# Substitutions in a minibinder against a winged helix-turn-helix regulator

The target is a winged helix-turn-helix transcriptional regulator from *Streptomyces atriruber*.

Target sequence: MTRSRAQDPNVCGVTAAIAVIDGKWKTALLWPLESGPCRPGEMLRLLPGLTEKVLTQALREMEADGLVHREVYDVRPLKTVYSLTDFGRDLCAALAPLSDWGHRRLDRMAEDRDESSSRTAS

Starting binder: SGIALRRADRVLSSLLADPDPDAASYLFEMGQIARRASREEKRRILERIKERLKEAEGKPEARAIIESMIAMFERELAAEEAREAQ

Folding the sequences together gives this model.
């Protein structure tokens, strides 16, 4: 038994959401996709260190999770474009308040560090 | 307000101080800031990122991530201008 049922991504909504963003590049890919439809070559150019193999796997997983839609245009040469689904945009919107909370936590940590320094200096 | 700019500066400072930065993590964090920023805030952040790029001298991994941030903000601002022109 590696996980309690309360932490199972098929039972716990928070755990399910974390599992969807559990991938080094998935969350970074949300940024270019949110700006508009994006070709794989563009994503590779925008994200340093991302390889074609890793990108292909990440996009496949995001498509399986319903976050992205792959459109293939019947032109020469063949053109593939990825875009966020409505569900993918919902995920992006859900991450914003969590990020806001995290930034407030970082502000408190910085204030605590500054107060310690001020007390020592006075 | 300067909240978006302050948060972007924090991300940049953390990145520049990181001896082994994870590009995906920093790009995700900056992306969340960009998503909440107004167009004018995005322009101010982009100017600040360009100003601080010189701080990445001798830090090729951090420099690449900062250049990616620049490209992302430029792409977003261009997309917003195109939508307005319709």
């Amino acid at each position: 038994m590696t996980r309690s049922r309360a932490q199972d991504p098929n039972v716990c909504g928070v755990t399910a959401a974390i599992a969807v963003i559990d991938g080094k590049w998935k969350t970074a890919l949300l940024w270019p996709l949110e700006s508009g439809p994006c070709r794989p070559g563009e994503m590779l150019r925008l994200l340093p260190g991302l390889t074609e193999k890793v990108l292909t796997q990440a996009l496949r997983e995001m498509e399986a999770d319903g976050l992205v839609h792959r459109e293939v245009y019947d032109v020469r040469p063949l053109k593939t474009v990825y875009s966020l689904t409505d569900f993918g945009r919902d995920l992006c919107a859900a991450l914003a308040p969590l990020s806001d909370w995290g930034h407030r936590r970082l502000d408190r940590m910085a204030e605590d560090r500054d107060e310690s320094s001020s007390r020592t200096a006075s | 307000s300067g909240i978006a700019l302050r948060r972007a500066d924090r991300v940049l400072s953390s990145l520049l101080a990181d001896p082994d930065p994870d590009a995906a993590s920093y790009l995700f964090e900056m992306g969340q800031i960009a998503r909440r920023a107004s167009r004018e805030e995005k322009r101010r952040i982009l100017e600040r990122i360009k100003e601080r790029l010189k701080e990445a001298e001798g830090k090729p991994e951090a420099r690449a991530i900062i250049e990616s941030m620049i490209a992302m903000f430029e792409r977003e601002l261009a997309a917003e201008e195109a939508r307005e022109a319709q």

All structures and outcomes here are computed predictions, and none has been confirmed by experiment.

## E29D and R35I

The E29D/R35I mutant is expected to be a stronger binder than the starting design. In binder helix 2, Asp29 gives up a marginal contact with target Ser99 and His103. Ile35 trades arginine's salt bridge to target Glu34 and contacts with Cys92 and Ala93 for packing against Trp31. That hydrophobic contact may compensate, although neither substitution is tested alone. Both enter the running best.

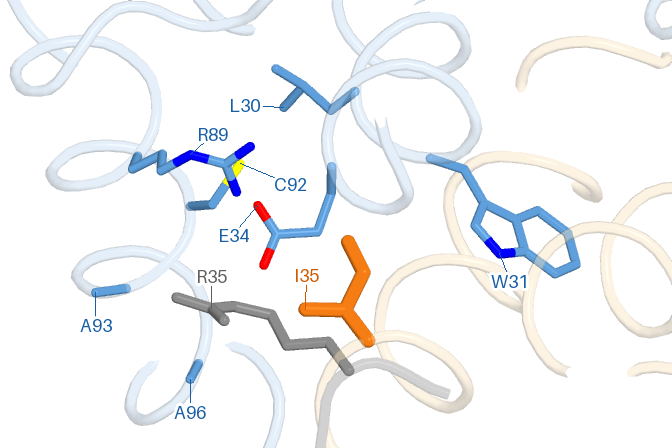
R35I, with the old side chain gray, the new one orange, and target residues including Trp31 and Glu34 blue. In every panel, a dashed line is a polar contact in that particular model; the text follows the consensus of the predictions, so the two can differ.

## G31V and M72L

Adding G31V and M72L is predicted to be deleterious. Binder Val31 presses against target Trp31, which glycine only grazes, while Ile35 loses that ring. In helix 4, Leu72 keeps target Trp31, Pro32 and Leu46 but lacks methionine's reach to Leu47. Either change could be responsible, and the pair is dropped.

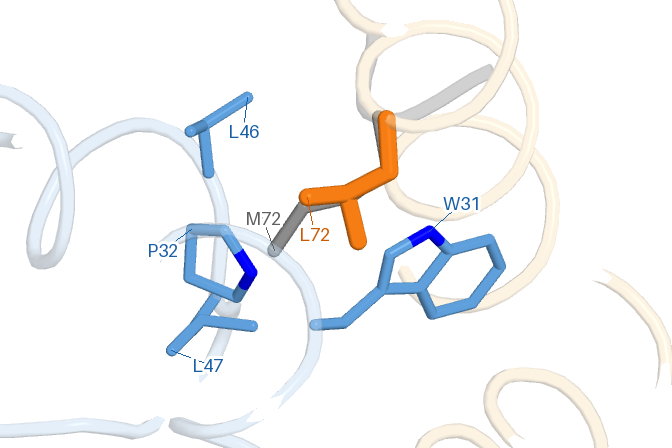
M72L beside target Trp31, Pro32, Leu46 and Leu47.

## R10H and R75L

R10H with R75L is predicted to destabilize the complex severely. In binder helix 1, His10 loses arginine's salt bridge to target Asp107 and its packing against Leu106. In helix 4, Arg75 pairs with target Glu42 and hydrogen-bonds to Ser35 and the backbone of Pro32 and Pro37, whereas leucine merely rests against Ser35. Losing these polar anchors probably explains the result, and both arginines stay.

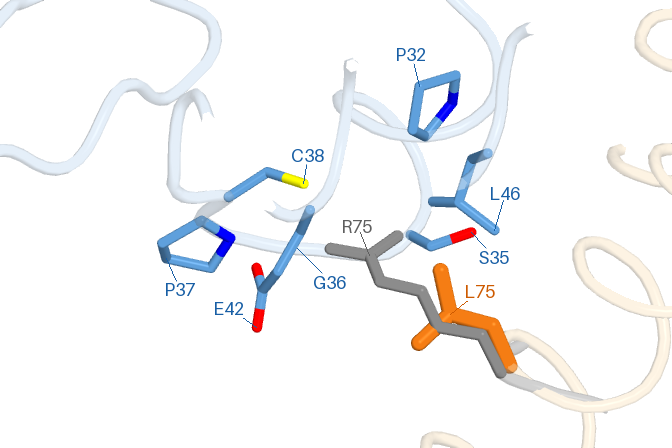
R75L among target Pro32, Ser35, Pro37 and Glu42.

## A24F and F28M

The A24F/F28M mutant is expected to be a much weaker binder. In binder helix 2, Phe24 adds target Ala28 to its contacts with Lys24 and Trp25, while Met28 keeps target Thr27 but loses Leu95. A flexible methionine may replace the ring poorly, or position 24 may dislike bulk. Neither is kept.

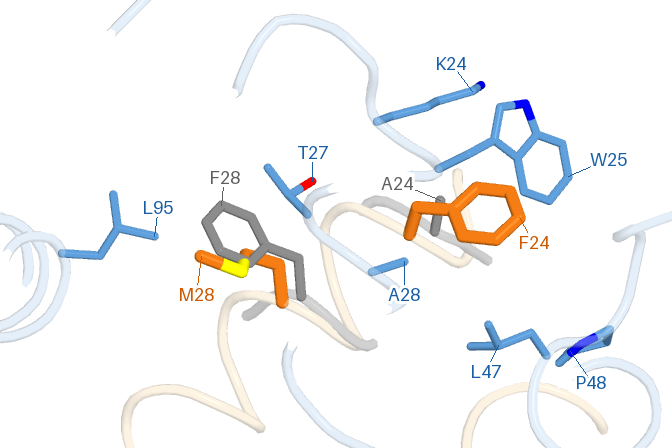
A24F and F28M near target Lys24, Trp25, Thr27 and Leu95.

## L27Y and S68L

L27Y and S68L together are expected to hurt badly. Tyr27, in binder helix 2, packs more closely against target Ala28 and Leu47. Leu68, in helix 4, contacts target Leu46 but has no hydroxyl to continue serine's hydrogen bond to that backbone. Binder Met30 and Met69 also lose target Trp31. The added packing apparently cannot repay these losses, and the running best stands.

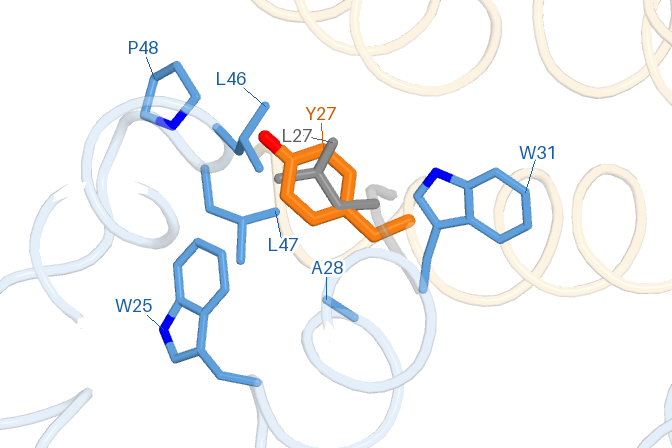
L27Y near target Ala28, Trp31 and Leu47.

## R7Q and M30W

Combining R7Q with M30W is predicted to be strongly deleterious. Neutral Gln7, in binder helix 1, forfeits the salt bridge to target Asp100 and only brushes His103. Trp30 contacts target Trp31 as methionine does, but binder Ile35 and Met69 lose it. Lost charge and crowding are both plausible causes, and the mutant is discarded.

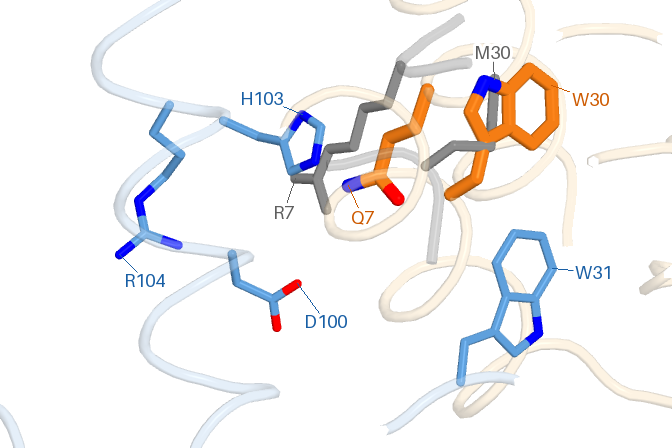
R7Q and M30W with target Trp31, Asp100 and His103.

## I65V and A71P

A much weaker binder is expected from I65V with A71P. Before and after, these helix 4 positions only skim target Pro48 and Leu46, respectively, so their own contacts explain little. Proline lacks the amide hydrogen a helix needs and may distort the binder, which would fit helix 2 losing contacts with target Leu95 and Trp31. Neither carries forward.

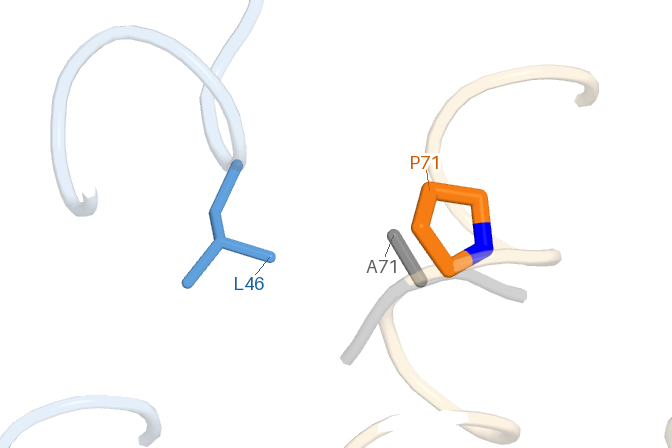
A71P next to target Leu46.

## F28W and F73W

F28W plus F73W is predicted to destabilize the complex greatly. The larger rings keep the same partners: target Thr27 and Leu95 for binder position 28, and target Trp31 for position 73. However, binder Gln32 loses target Leu95, Met69 loses Trp31, and Arg75 loses its bond to Ser35. The extra bulk may displace neighbours, and both phenylalanines remain.

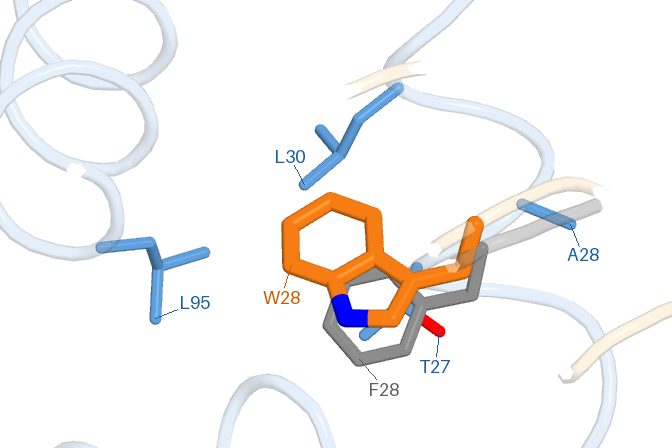
F28W beside target Thr27 and Leu95.

## A23I and R75F

The A23I/R75F pair is expected to hurt considerably. Ile23, early in binder helix 2, firms up alanine's faint contact with target Trp25 and Pro48. Phe75 lies against target Trp31, Pro32 and Leu46 but cannot supply arginine's hydrogen bonds or its salt bridge to Glu42. As with leucine, hydrophobic contact seems a poor exchange here. The running best is unchanged.

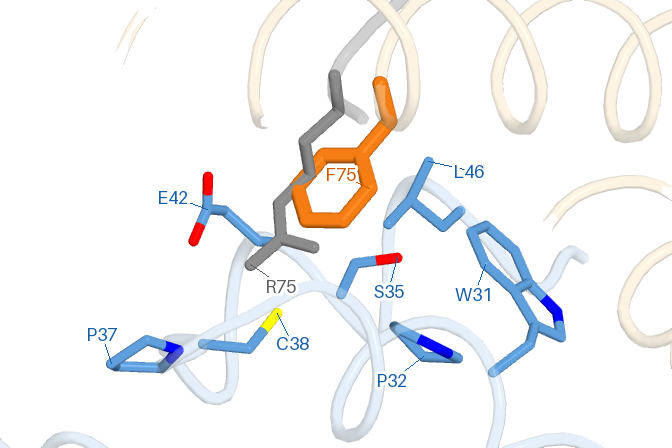
R75F among target Trp31, Pro32, Glu42 and Leu46.

## R7M and M69L

With R7M and M69L, the design is expected to be a weaker binder. Binder Met7 preserves packing against target His103 but not the salt bridge to Asp100. In helix 4, Leu69 still meets target Trp31, although nearby Met72 loses target Leu47. The missing charge is again a suspect, and neither substitution is retained.

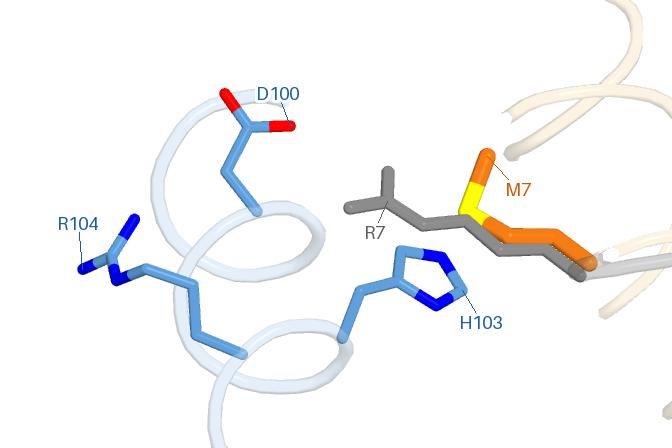
R7M near target Asp100, His103 and Arg104.

## Q32M and M72L

Q32M with M72L is predicted to stabilize the complex. In binder helix 2, Met32 keeps glutamine's contact with target Leu95 and adds Ser99, offering a nonpolar chain to a partly hydrophobic surface. Leu72 again gives up target Leu47. Since M72L also appears in the unfavorable pairing with G31V, the difference points to Met32 being a better companion than Val31, while leucine's own effect remains unknown. Both substitutions join the running best.

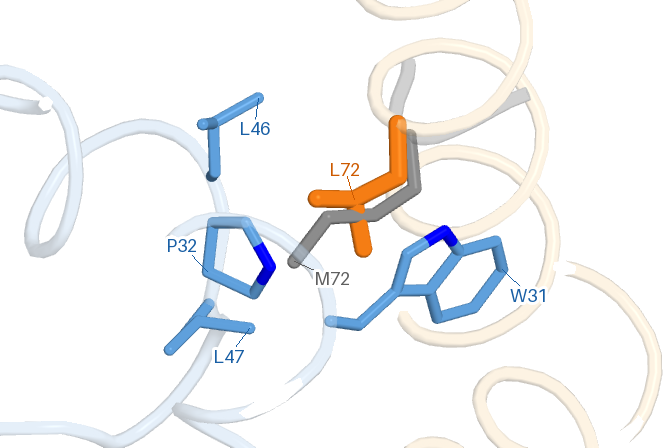
M72L with target Trp31, Pro32, Leu46 and Leu47.

## M30W and L72F

The M30W/L72F mutant is predicted to be highly deleterious. Binder Trp30 has no stable contact where methionine meets target Trp31, and Phe72 keeps target Trp31 and Pro32 but loses Leu46. Binder Ala34, Met69 and Phe73 also separate from Trp31, suggesting that the bulkier rings disrupt the cluster around it. The pair is set aside.

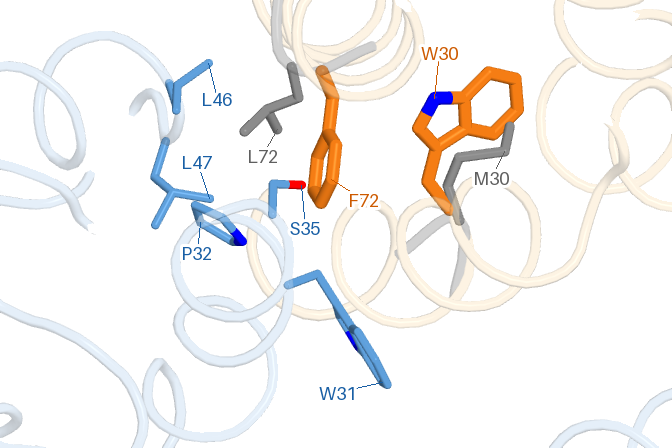
L72F and M30W around target Trp31, Pro32 and Leu46.

## I35R and E76T

I35R and E76T are expected to help. Restoring binder Arg35 recovers the salt bridge to target Glu34 and packing against Cys92 and Ala93. In helix 4, Thr76 keeps the hydrogen bond to target Trp31, gives up Ser35, and removes a negative charge close to Glu34. Both changes plausibly suit that acidic residue, though their shares cannot be separated. This becomes the running best.

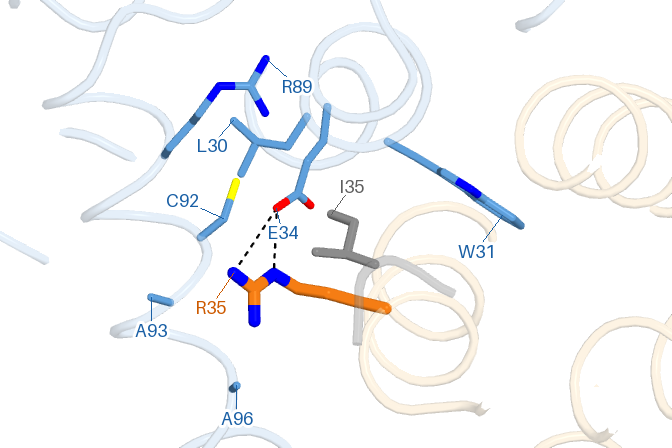
I35R near target Glu34, Cys92 and Ala93.

## L27A and R35E

L27A combined with R35E is predicted to destabilize the complex. Binder Ala27 is too short to maintain leucine's packing against target Leu47. Glu35 touches target Ala96 but replaces the salt bridge to Glu34 with a like-charge encounter, and binder Arg36 loses its pairing with target Asp100. Repulsion and lost packing may both contribute, and neither substitution stays.

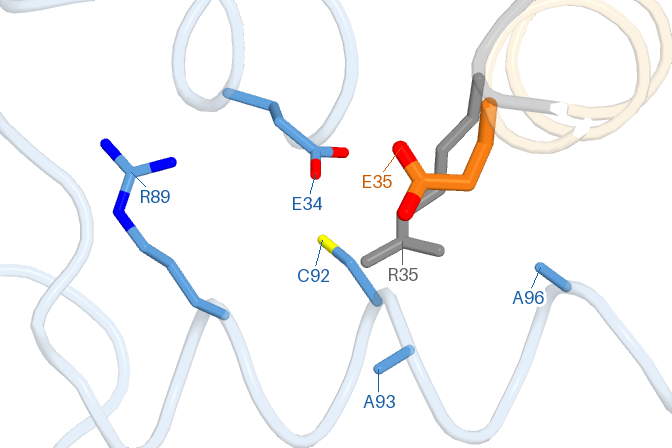
R35E beside target Glu34 and Ala96.

## R7I and L72F

The R7I/L72F mutant is expected to be a far weaker binder. Binder Ile7 retains target His103 but loses the Asp100 salt bridge. Phe72 extends to target Leu47, yet binder Leu27 loses that same residue, so the packing may simply be redistributed. Every Arg7 replacement tried accompanies a worse prediction, suggesting that its charge matters. The running best holds.

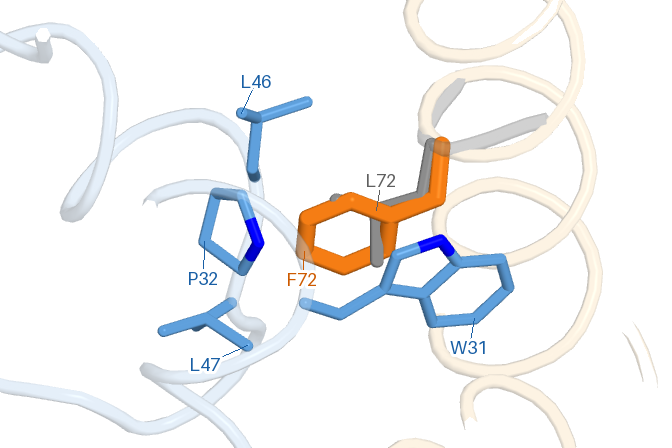
L72F among target Trp31, Pro32, Leu46 and Leu47.

## M30Q and G31F

M30Q with G31F is predicted to be roughly neutral. Binder Gln30 keeps methionine's contact with target Trp31, and Phe31 reaches target Leu30, Trp31, Glu34 and Cys92, far beyond glycine. Meanwhile, binder Leu27 loses target Leu47 and Met32 loses Ala96. Gains and losses may cancel, and the pair is not adopted.

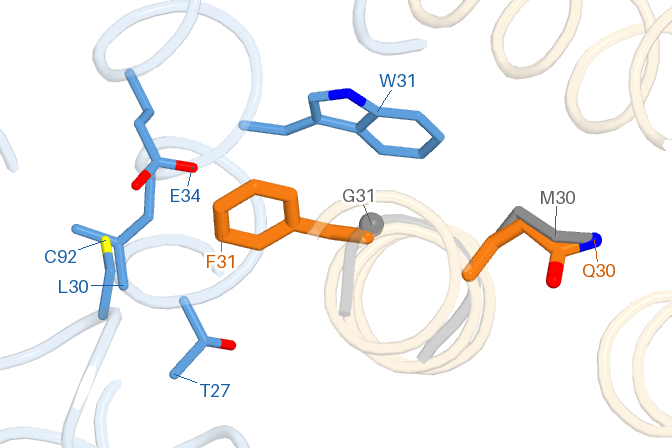
G31F and M30Q near target Leu30, Trp31, Glu34 and Cys92.

## The final design and what the target wants

The overall best comes from the I35R/E76T mutant and is expected to be a much stronger binder than the start. It carries E29D, Q32M, M72L and E76T, with position 35 back to arginine.

Final binder: SGIALRRADRVLSSLLADPDPDAASYLFDMGMIARRASREEKRRILERIKERLKEAEGKPEARAIIESMIALFERTLAAEEAREAQ

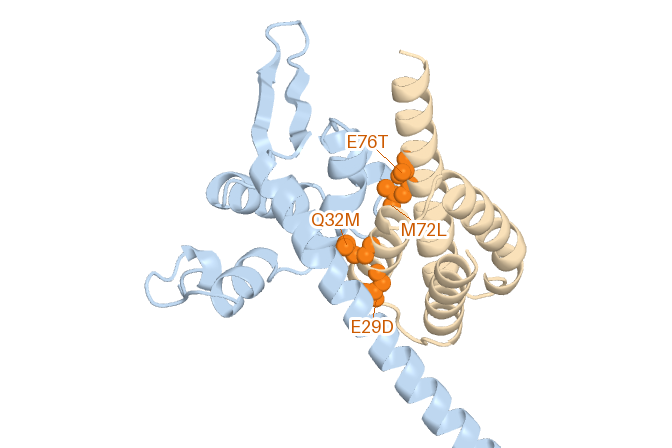
The final complex, with the target pale blue, the binder pale orange, and side chains that differ from the start as orange spheres.

Because substitutions come in pairs, preferences at single positions are inferences. The predictions favor a snug hydrophobic cluster around target Trp31, built from binder Met30, Ala34, Leu72 and Phe73, with uncharged Thr76 supplying a hydrogen bond. Binder Phe28 and Met32 cover target Leu95, Leu27 meets target Leu47, and Ser68 bonds to the backbone of target Leu46.

Around this core, they favor arginines facing the target's acidic residues: binder Arg7 and Arg36 to Asp100, Arg6 and Arg10 to Asp107, Arg35 to Glu34, and Arg75 to Glu42 and nearby backbone. Position 35 also tolerates isoleucine.

They disfavor removing the charge at binder position 7 or 75, placing acids near target Glu34, putting proline in helix 4, and introducing larger aromatics at binder positions 24, 27, 28, 30, 72 or 73. Position 31 accommodates phenylalanine, but extra contact alone is no guarantee of stronger predicted binding.